# A helical minibinder on a diguanylate cyclase

The surface the binder covered was a largely greasy stretch of beta sheet, with a helix along one side and loops at its rim. It belonged to a diguanylate cyclase from Planktothrix agardhii, possibly just one domain of that protein.

The target sequence: MKKSSKSLILCDIDHFKIYNDTYGHQAGDHCLKAVAQAIRDMVRRPGDMVARYGGEEFVIVLPQTDAKGAMYIAESVRENINALALPFKTDKLPNRRVPIITISLGVATAIPGVDAINIETLFSATDQALYKAKRNGRDQVKLSSFLRFQY

The starting binder, 90 residues long: MEEALERFVELLEELLEDIDVDDITIDEFKKKLRKIVRKVMKKYGGNPDDFDFDLKDFKKKGGGGKRKYLLIAIIAVVFYFDDFFEKIKQ

Folding the sequences together gives this model.
Amino acid sequence: MKKSSKSLILCDIDHFKIYNDTYGHQAGDHCLKAVAQAIRDMVRRPGDMVARYGGEEFVIVLPQTDAKGAMYIAESVRENINALALPFKTDKLPNRRVPIITISLGVATAIPGVDAINIETLFSATDQALYKAKRNGRDQVKLSSFLRFQY
Amino acid sequence: MEEALERFVELLEELLEDIDVDDITIDEFKKKLRKIVRKVMKKYGGNPDDFDFDLKDFKKKGGGGKRKYLLIAIIAVVFYFDDFFEKIKQ
């Protein structure tokens, strides 16, 4: 019996609270829908799951996907959202390179043939990678270390 | 088998969209999840009792943590279901 790599991606829309404060909740809802669709367009395999689990937070669940594949998907999502070019102008963020909606992403992968899956550990590693993406300037993807996991 | 996995994920996504995380109890969540498992397994000729994912030790954390724990449970089920269906293809 062969076990395969399992990957998670956690995403957060950069500065979404300020976006809502600037443009109102109706604009925020339209942004969320556009972002969700852009994510879904890049995540098409049977068994892959995309879900929103917070106000501006998304999870991408990728069975049978190694770190290289998960990073490709995460970068494709980031690029696809940047390509939406959703305007986001505010005096509160003067140091941004571009005045558009961007997204930050964290990725972690659990490697096959080792221990049973510990999903809490995988989730925490993914969340920590997302945090690093935000702290390193946002609009980027960070990969966590490979994890051993147990069923 | 691809159809079963795809349908399972669709139903889980619908569950996440439909639930009110602040109002649903852990027992209600488990019941809904088991319904989804039974529906998919029954349609595709599986025995629902073979899908024995143990949620009994899954405990609710403080209010801000409940959504995270429900999501972690769903992620675990997606991975378990994928491995389960890979196994029975053989």

All structures here were predicted, and every verdict on binding was computed from those models rather than measured. Each variant was made from the running best and compared with it.

## The third helix and its partners

The first variant swapped binder Lys68 to Phe, Ala76 to Gln and Glu86 to Gln, and came out level in the prediction. Phe68 lay against the target's Phe123 as the lysine had, and Gln76 still touched target Ile119. Gln86 stayed beside target Gln64 but lost the hydrogen bond to it. The starting design remained the running best.

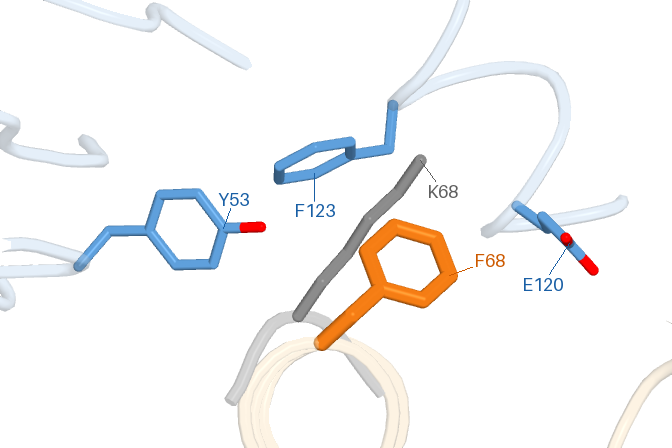
Lys68 to Phe near target Tyr53, Glu120 and Phe123, with the old side chain gray, the new one orange and target residues blue. Dashes in these pictures mark polar contacts in a single prediction; some don't hold up in repeat predictions, and the text doesn't count them.

Ile75 to Leu, Phe79 to Leu and Asp83 to Arg together came out far behind, with no reliable placement on the target. Ile75 and Phe79 had shared a hydrophobic patch around the target's Leu8, Val61 and Ile119, while Asp83 had formed a salt bridge with target Lys6. Altered shape or the reversed charge could have been responsible.

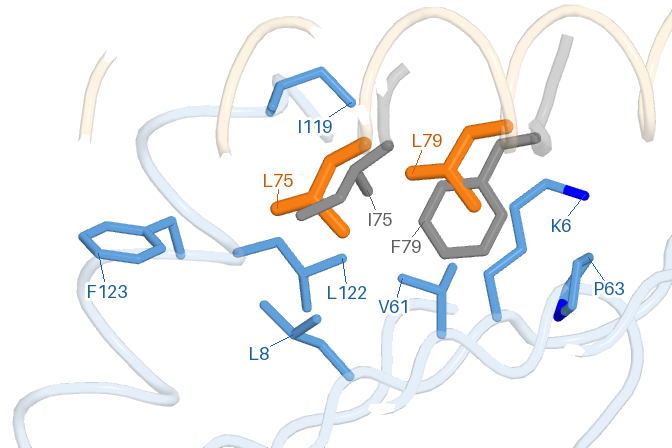
Ile75 to Leu and Phe79 to Leu, with target Leu8, Val61, Ile119 and Phe123.

A variant with Ile75 to Ala, Ala76 to Lys and Phe79 to Gln was far inferior by the score. It too could not be placed with confidence. Shrinking one greasy side chain and making its neighbors polar plausibly left that patch poorly covered.

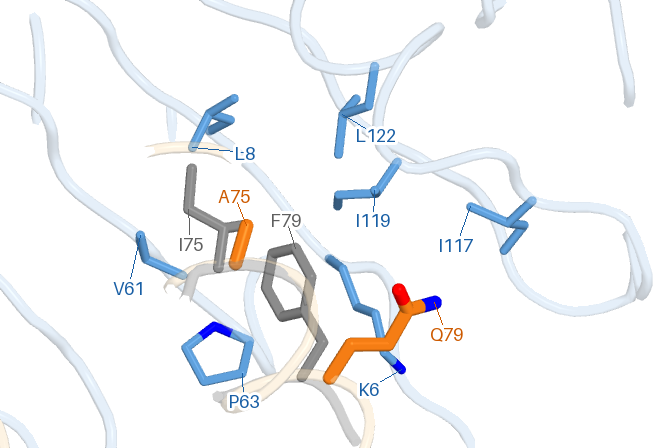
Ile75 to Ala and Phe79 to Gln, with target Leu8, Val61, Ile119 and Leu122.

Glu13 to Leu with Phe79 to Tyr fell far behind in the prediction, and its position on the target was uncertain. Glu13, on the first helix, had hydrogen-bonded to the backbone of target Val50, which a leucine side chain cannot do. Tyrosine added a hydroxyl to a ring in close contact with the target. This variant could not separate the two effects.

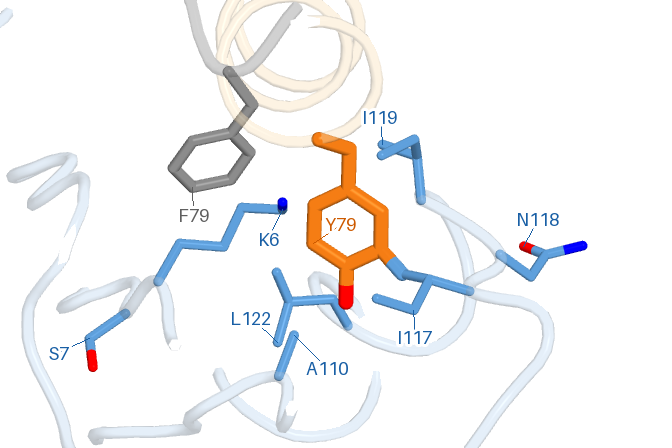
Phe79 to Tyr, with target Lys6, Ser7, Ile119 and Leu122.

## The central sheet and its borders

Leu16 to Phe, on its own, came out ahead and became the running best. The leucine had only grazed the target's Met49 and Ala51, whereas the phenylalanine rested on Ala51. The larger ring probably filled space above that small residue.

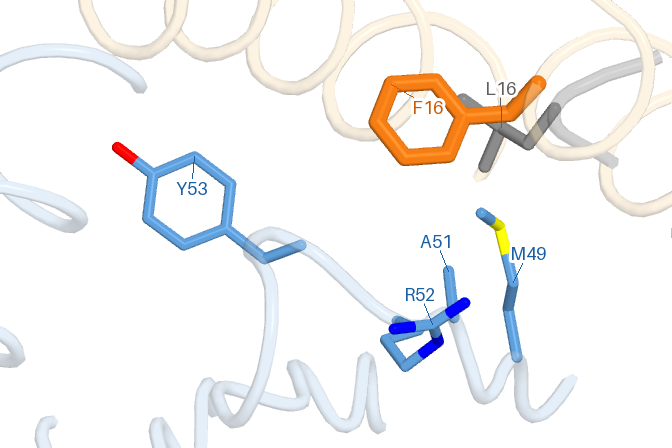
Leu16 to Phe, with target Met49, Ala51, Arg52 and Tyr53.

Phe79 to Tyr, now paired with Asp82 to Lys, was about even by the score and was not kept. Tyr79 held most of the old contacts and hydrogen-bonded to the backbone of target Ser7. Lys82 lost the hydrogen bond to target Gln64, while binder Asp83 gained one there and gave up its salt bridge. So tyrosine could fit, which cast suspicion on Glu13 to Leu in the earlier pair, although the backgrounds differed.

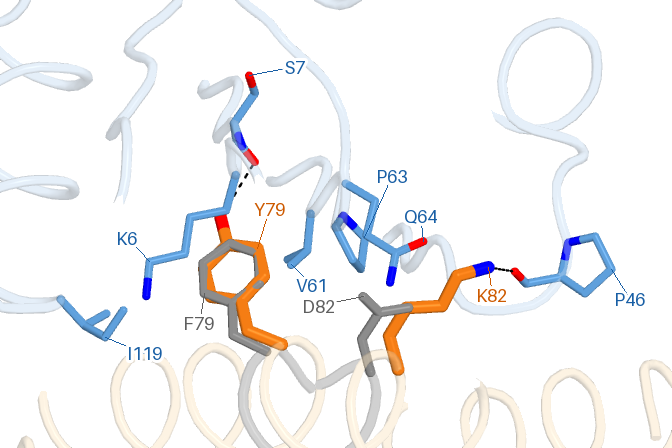
Phe79 to Tyr and Asp82 to Lys, with target Lys6, Ser7, Pro63 and Gln64.

Swapping Leu5 to Arg and Val78 to Ile left the prediction about where it was. Position 5 shifted from the target's Gly47 to Pro46, and Ile78 touched target Met49 and Val61 just as valine had. Binder Asp82 gained a salt bridge and Arg67 lost a hydrogen bond. Neither swap was retained.

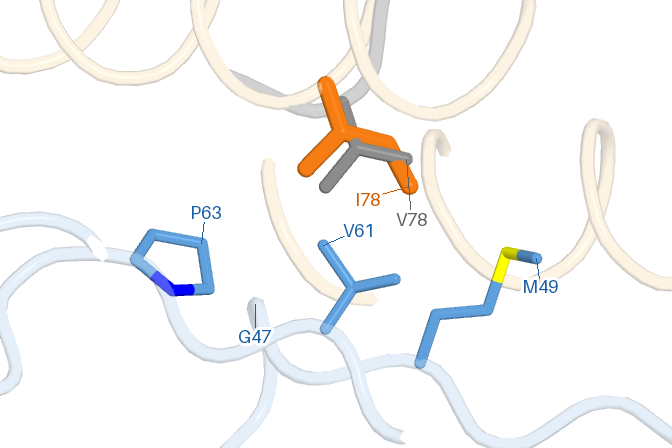
Val78 to Ile, with target Gly47, Met49, Val61 and Pro63.

## The first helix and the rim

Glu17 to Ala made no real difference by the score. It removed a salt bridge with target Arg40, suggesting that this pair contributed little, as is common for charges near water. Glu17 stayed.

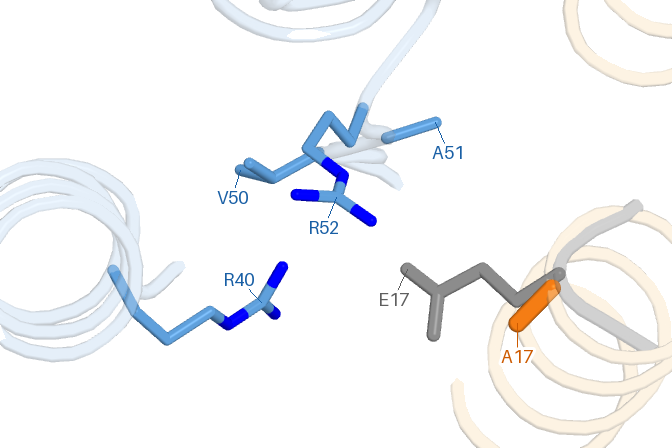
Glu17 to Ala, with target Arg40, Val50, Ala51 and Arg52.

Glu6 to Ile also finished level and was set aside. Both side chains leaned on the target's Pro46, so a greasier residue apparently bought nothing there.

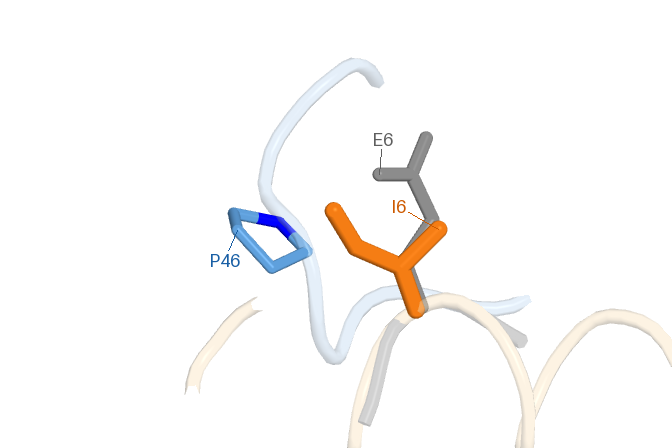
Glu6 to Ile beside target Pro46.

With Glu6 to Lys and Glu17 to Asp, the prediction again hardly moved. Lysine kept the contact with target Pro46 despite its opposite charge, and the shorter aspartate lost the bridge to target Arg40. The running best stood.

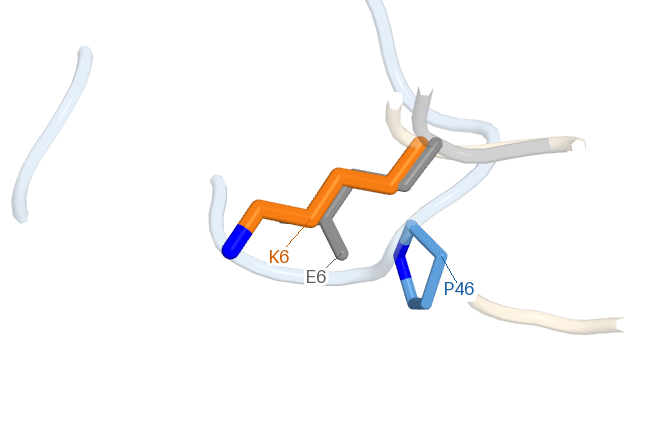
Glu6 to Lys beside target Pro46.

The combination of Glu6 to Arg, Phe58 to Val and Asp82 to Met was superior by the score, and all three were carried forward. Arg6 still met target Pro46 and added a hydrogen bond to the backbone of target Arg44. Met82 traded polar contact with target Gln64 for nonpolar contact with Gly47, still touching Pro63, and binder Val78 now reached Pro63 too. Position 58, in a loop, made no lasting contact either way. The new contacts were plausible contributors, but no swap was isolated.

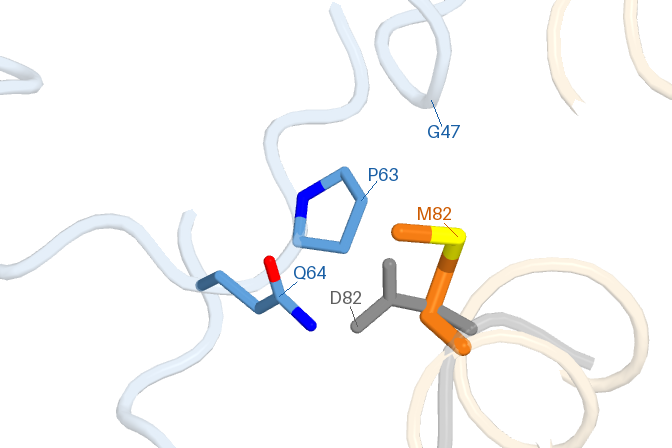
Asp82 to Met, with target Gly47, Pro63 and Gln64.

## Along the target's flanking helix

Leu5 to Ala, Phe16 to Val and Ile72 to Val came out behind in the prediction. Ala5 and Val16 kept their partners, but Val72 no longer reached target Glu120. Binder Arg6 and Arg67 lost hydrogen bonds to the target backbone, and Val78 left target Pro63. Trimming three side chains at once may have loosened the whole fit.

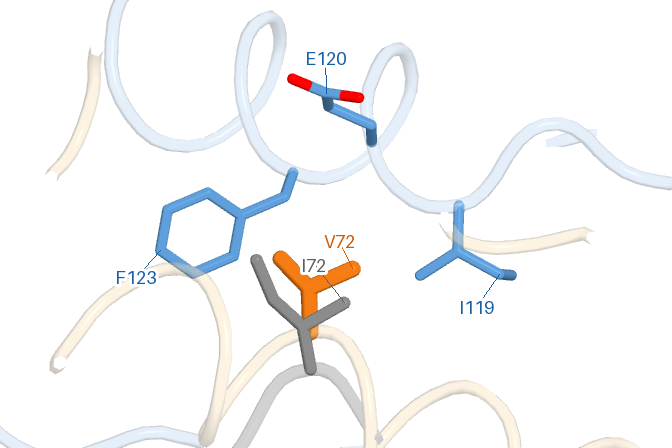
Ile72 to Val, with target Ile119, Glu120 and Phe123.

The single swap Ile75 to Trp was far inferior by the score, leaving no dependable model of the complex. Isoleucine had nestled among the target's Leu8, Val61, Ile119 and Phe123. Tryptophan is hydrophobic too, so its bulk was the likely problem.

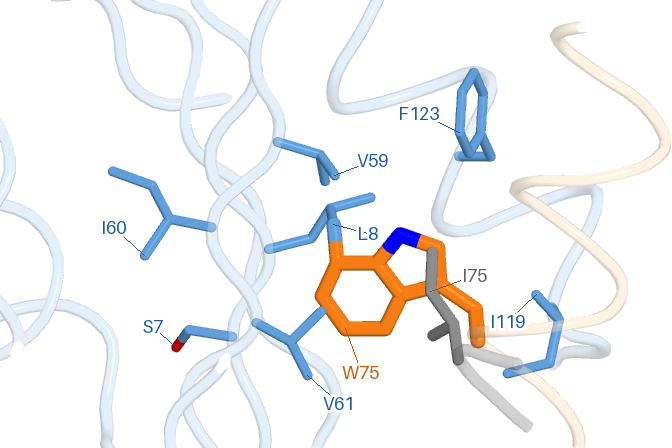
Ile75 to Trp, with target Leu8, Val59, Val61, Ile119 and Phe123.

Ile72 to His, Ile75 to Lys and Ala76 to Val landed far behind as well, without a trustworthy binding arrangement. Both isoleucines had lain against target Ile119 and Phe123, while Ala76 only brushed Ile119. Burying a lysine there would be costly, though the other swaps may have contributed. The running best was unchanged.

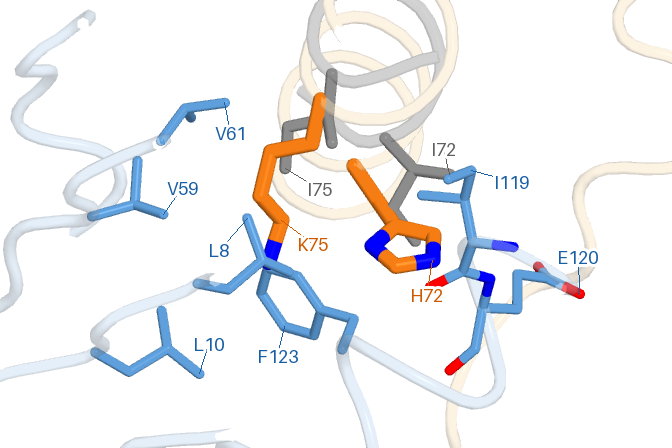
Ile72 to His and Ile75 to Lys, with the variant laid onto the earlier design's pose near target Leu8, Val61, Ile119 and Phe123.

## The third helix and the target's loops

Val78 to Ile, this time alone, came out even. It added contact with target Met49, but binder Glu13 lost its hydrogen bond to target Val50 and Met82 left target Gly47. Gains and losses may have canceled, and valine stayed.

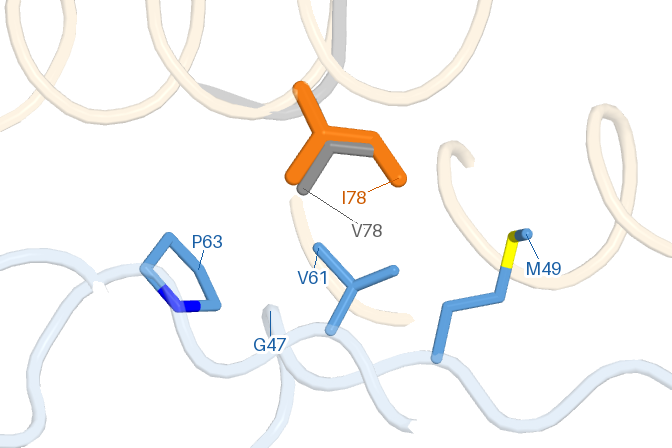
Val78 to Ile, with target Gly47, Met49, Val61 and Pro63.

Tyr69 to Asn was neither superior nor inferior by the score, and was not adopted. Neither residue engaged the target consistently, which probably explained the indifference.

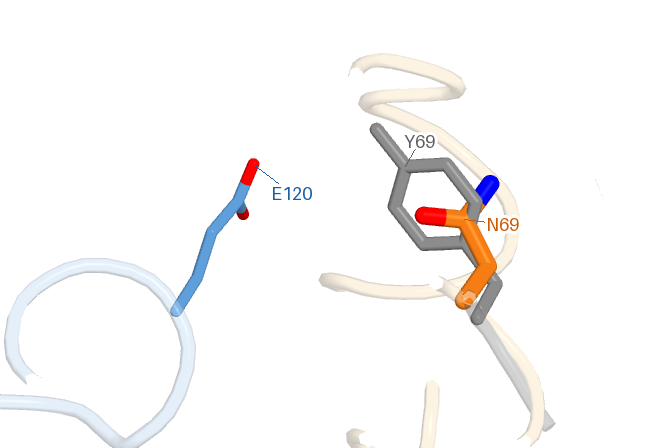
Tyr69 to Asn, with target Glu120.

Leu5 to Ile with Lys87 to Tyr came out ahead in the prediction and became the running best. Ile5 touched target Pro46 as leucine had. Tyr87 settled against target Met1, where the lysine had lacked a stable partner. Binder Tyr80 and Asp83 joined it, and Asp83 hydrogen-bonded to the backbone of target Ser4, while Glu86 lost its bond to target Gln64. The contacts pointed toward the tyrosine, though neither swap was tested alone.

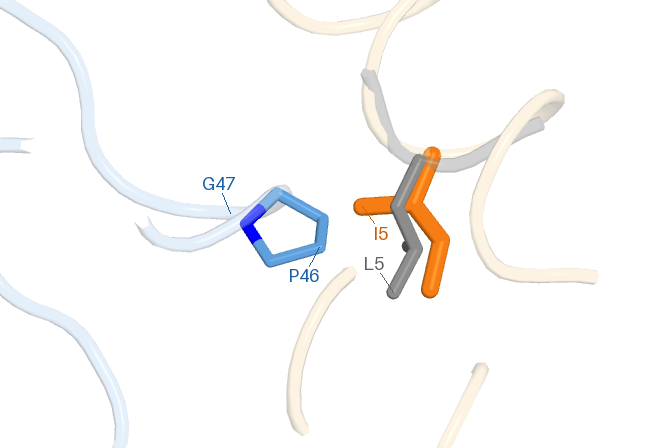
Leu5 to Ile, with target Pro46 and Gly47.

## The whole interface

That variant was the best overall, far ahead of the start and with a confidently predicted interface. It carried Leu5 to Ile, Glu6 to Arg, Leu16 to Phe, Phe58 to Val, Asp82 to Met and Lys87 to Tyr.

The final sequence: MEEAIRRFVELLEELFEDIDVDDITIDEFKKKLRKIVRKVMKKYGGNPDDFDFDLKDVKKKGGGGKRKYLLIAIIAVVFYFMDFFEYIKQ

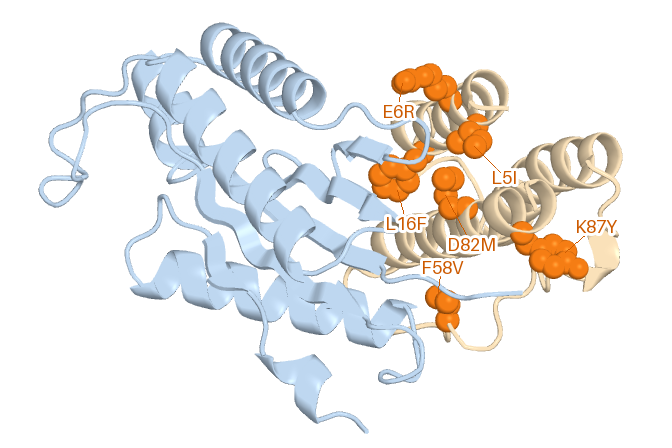
The final complex, with the target pale blue, the binder pale orange and side chains that differ from the start as orange spheres.

The predictions favored a hydrophobic third-helix face, with Leu71, Ile72, Ile75 and Phe79 covering the target's Leu8, Val59, Val61, Ile119 and Phe123. Every variant that changed Ile75 fell far behind, though only tryptophan was tried alone. Position 79 appeared to suit an aromatic ring, and position 78 accepted valine or isoleucine.

On the first helix, the predictions favored Phe16 over target Ala51, the one gain traced to a single swap, and tentatively supported keeping Glu13. At the rim, Arg6, Met82 and Tyr87 belonged to favored combinations, while position 69 and the salt bridge from Glu17 seemed to matter little. The changes to avoid, by these predictions, were extra bulk at position 75 and, less certainly, small or polar replacements across the hydrophobic face.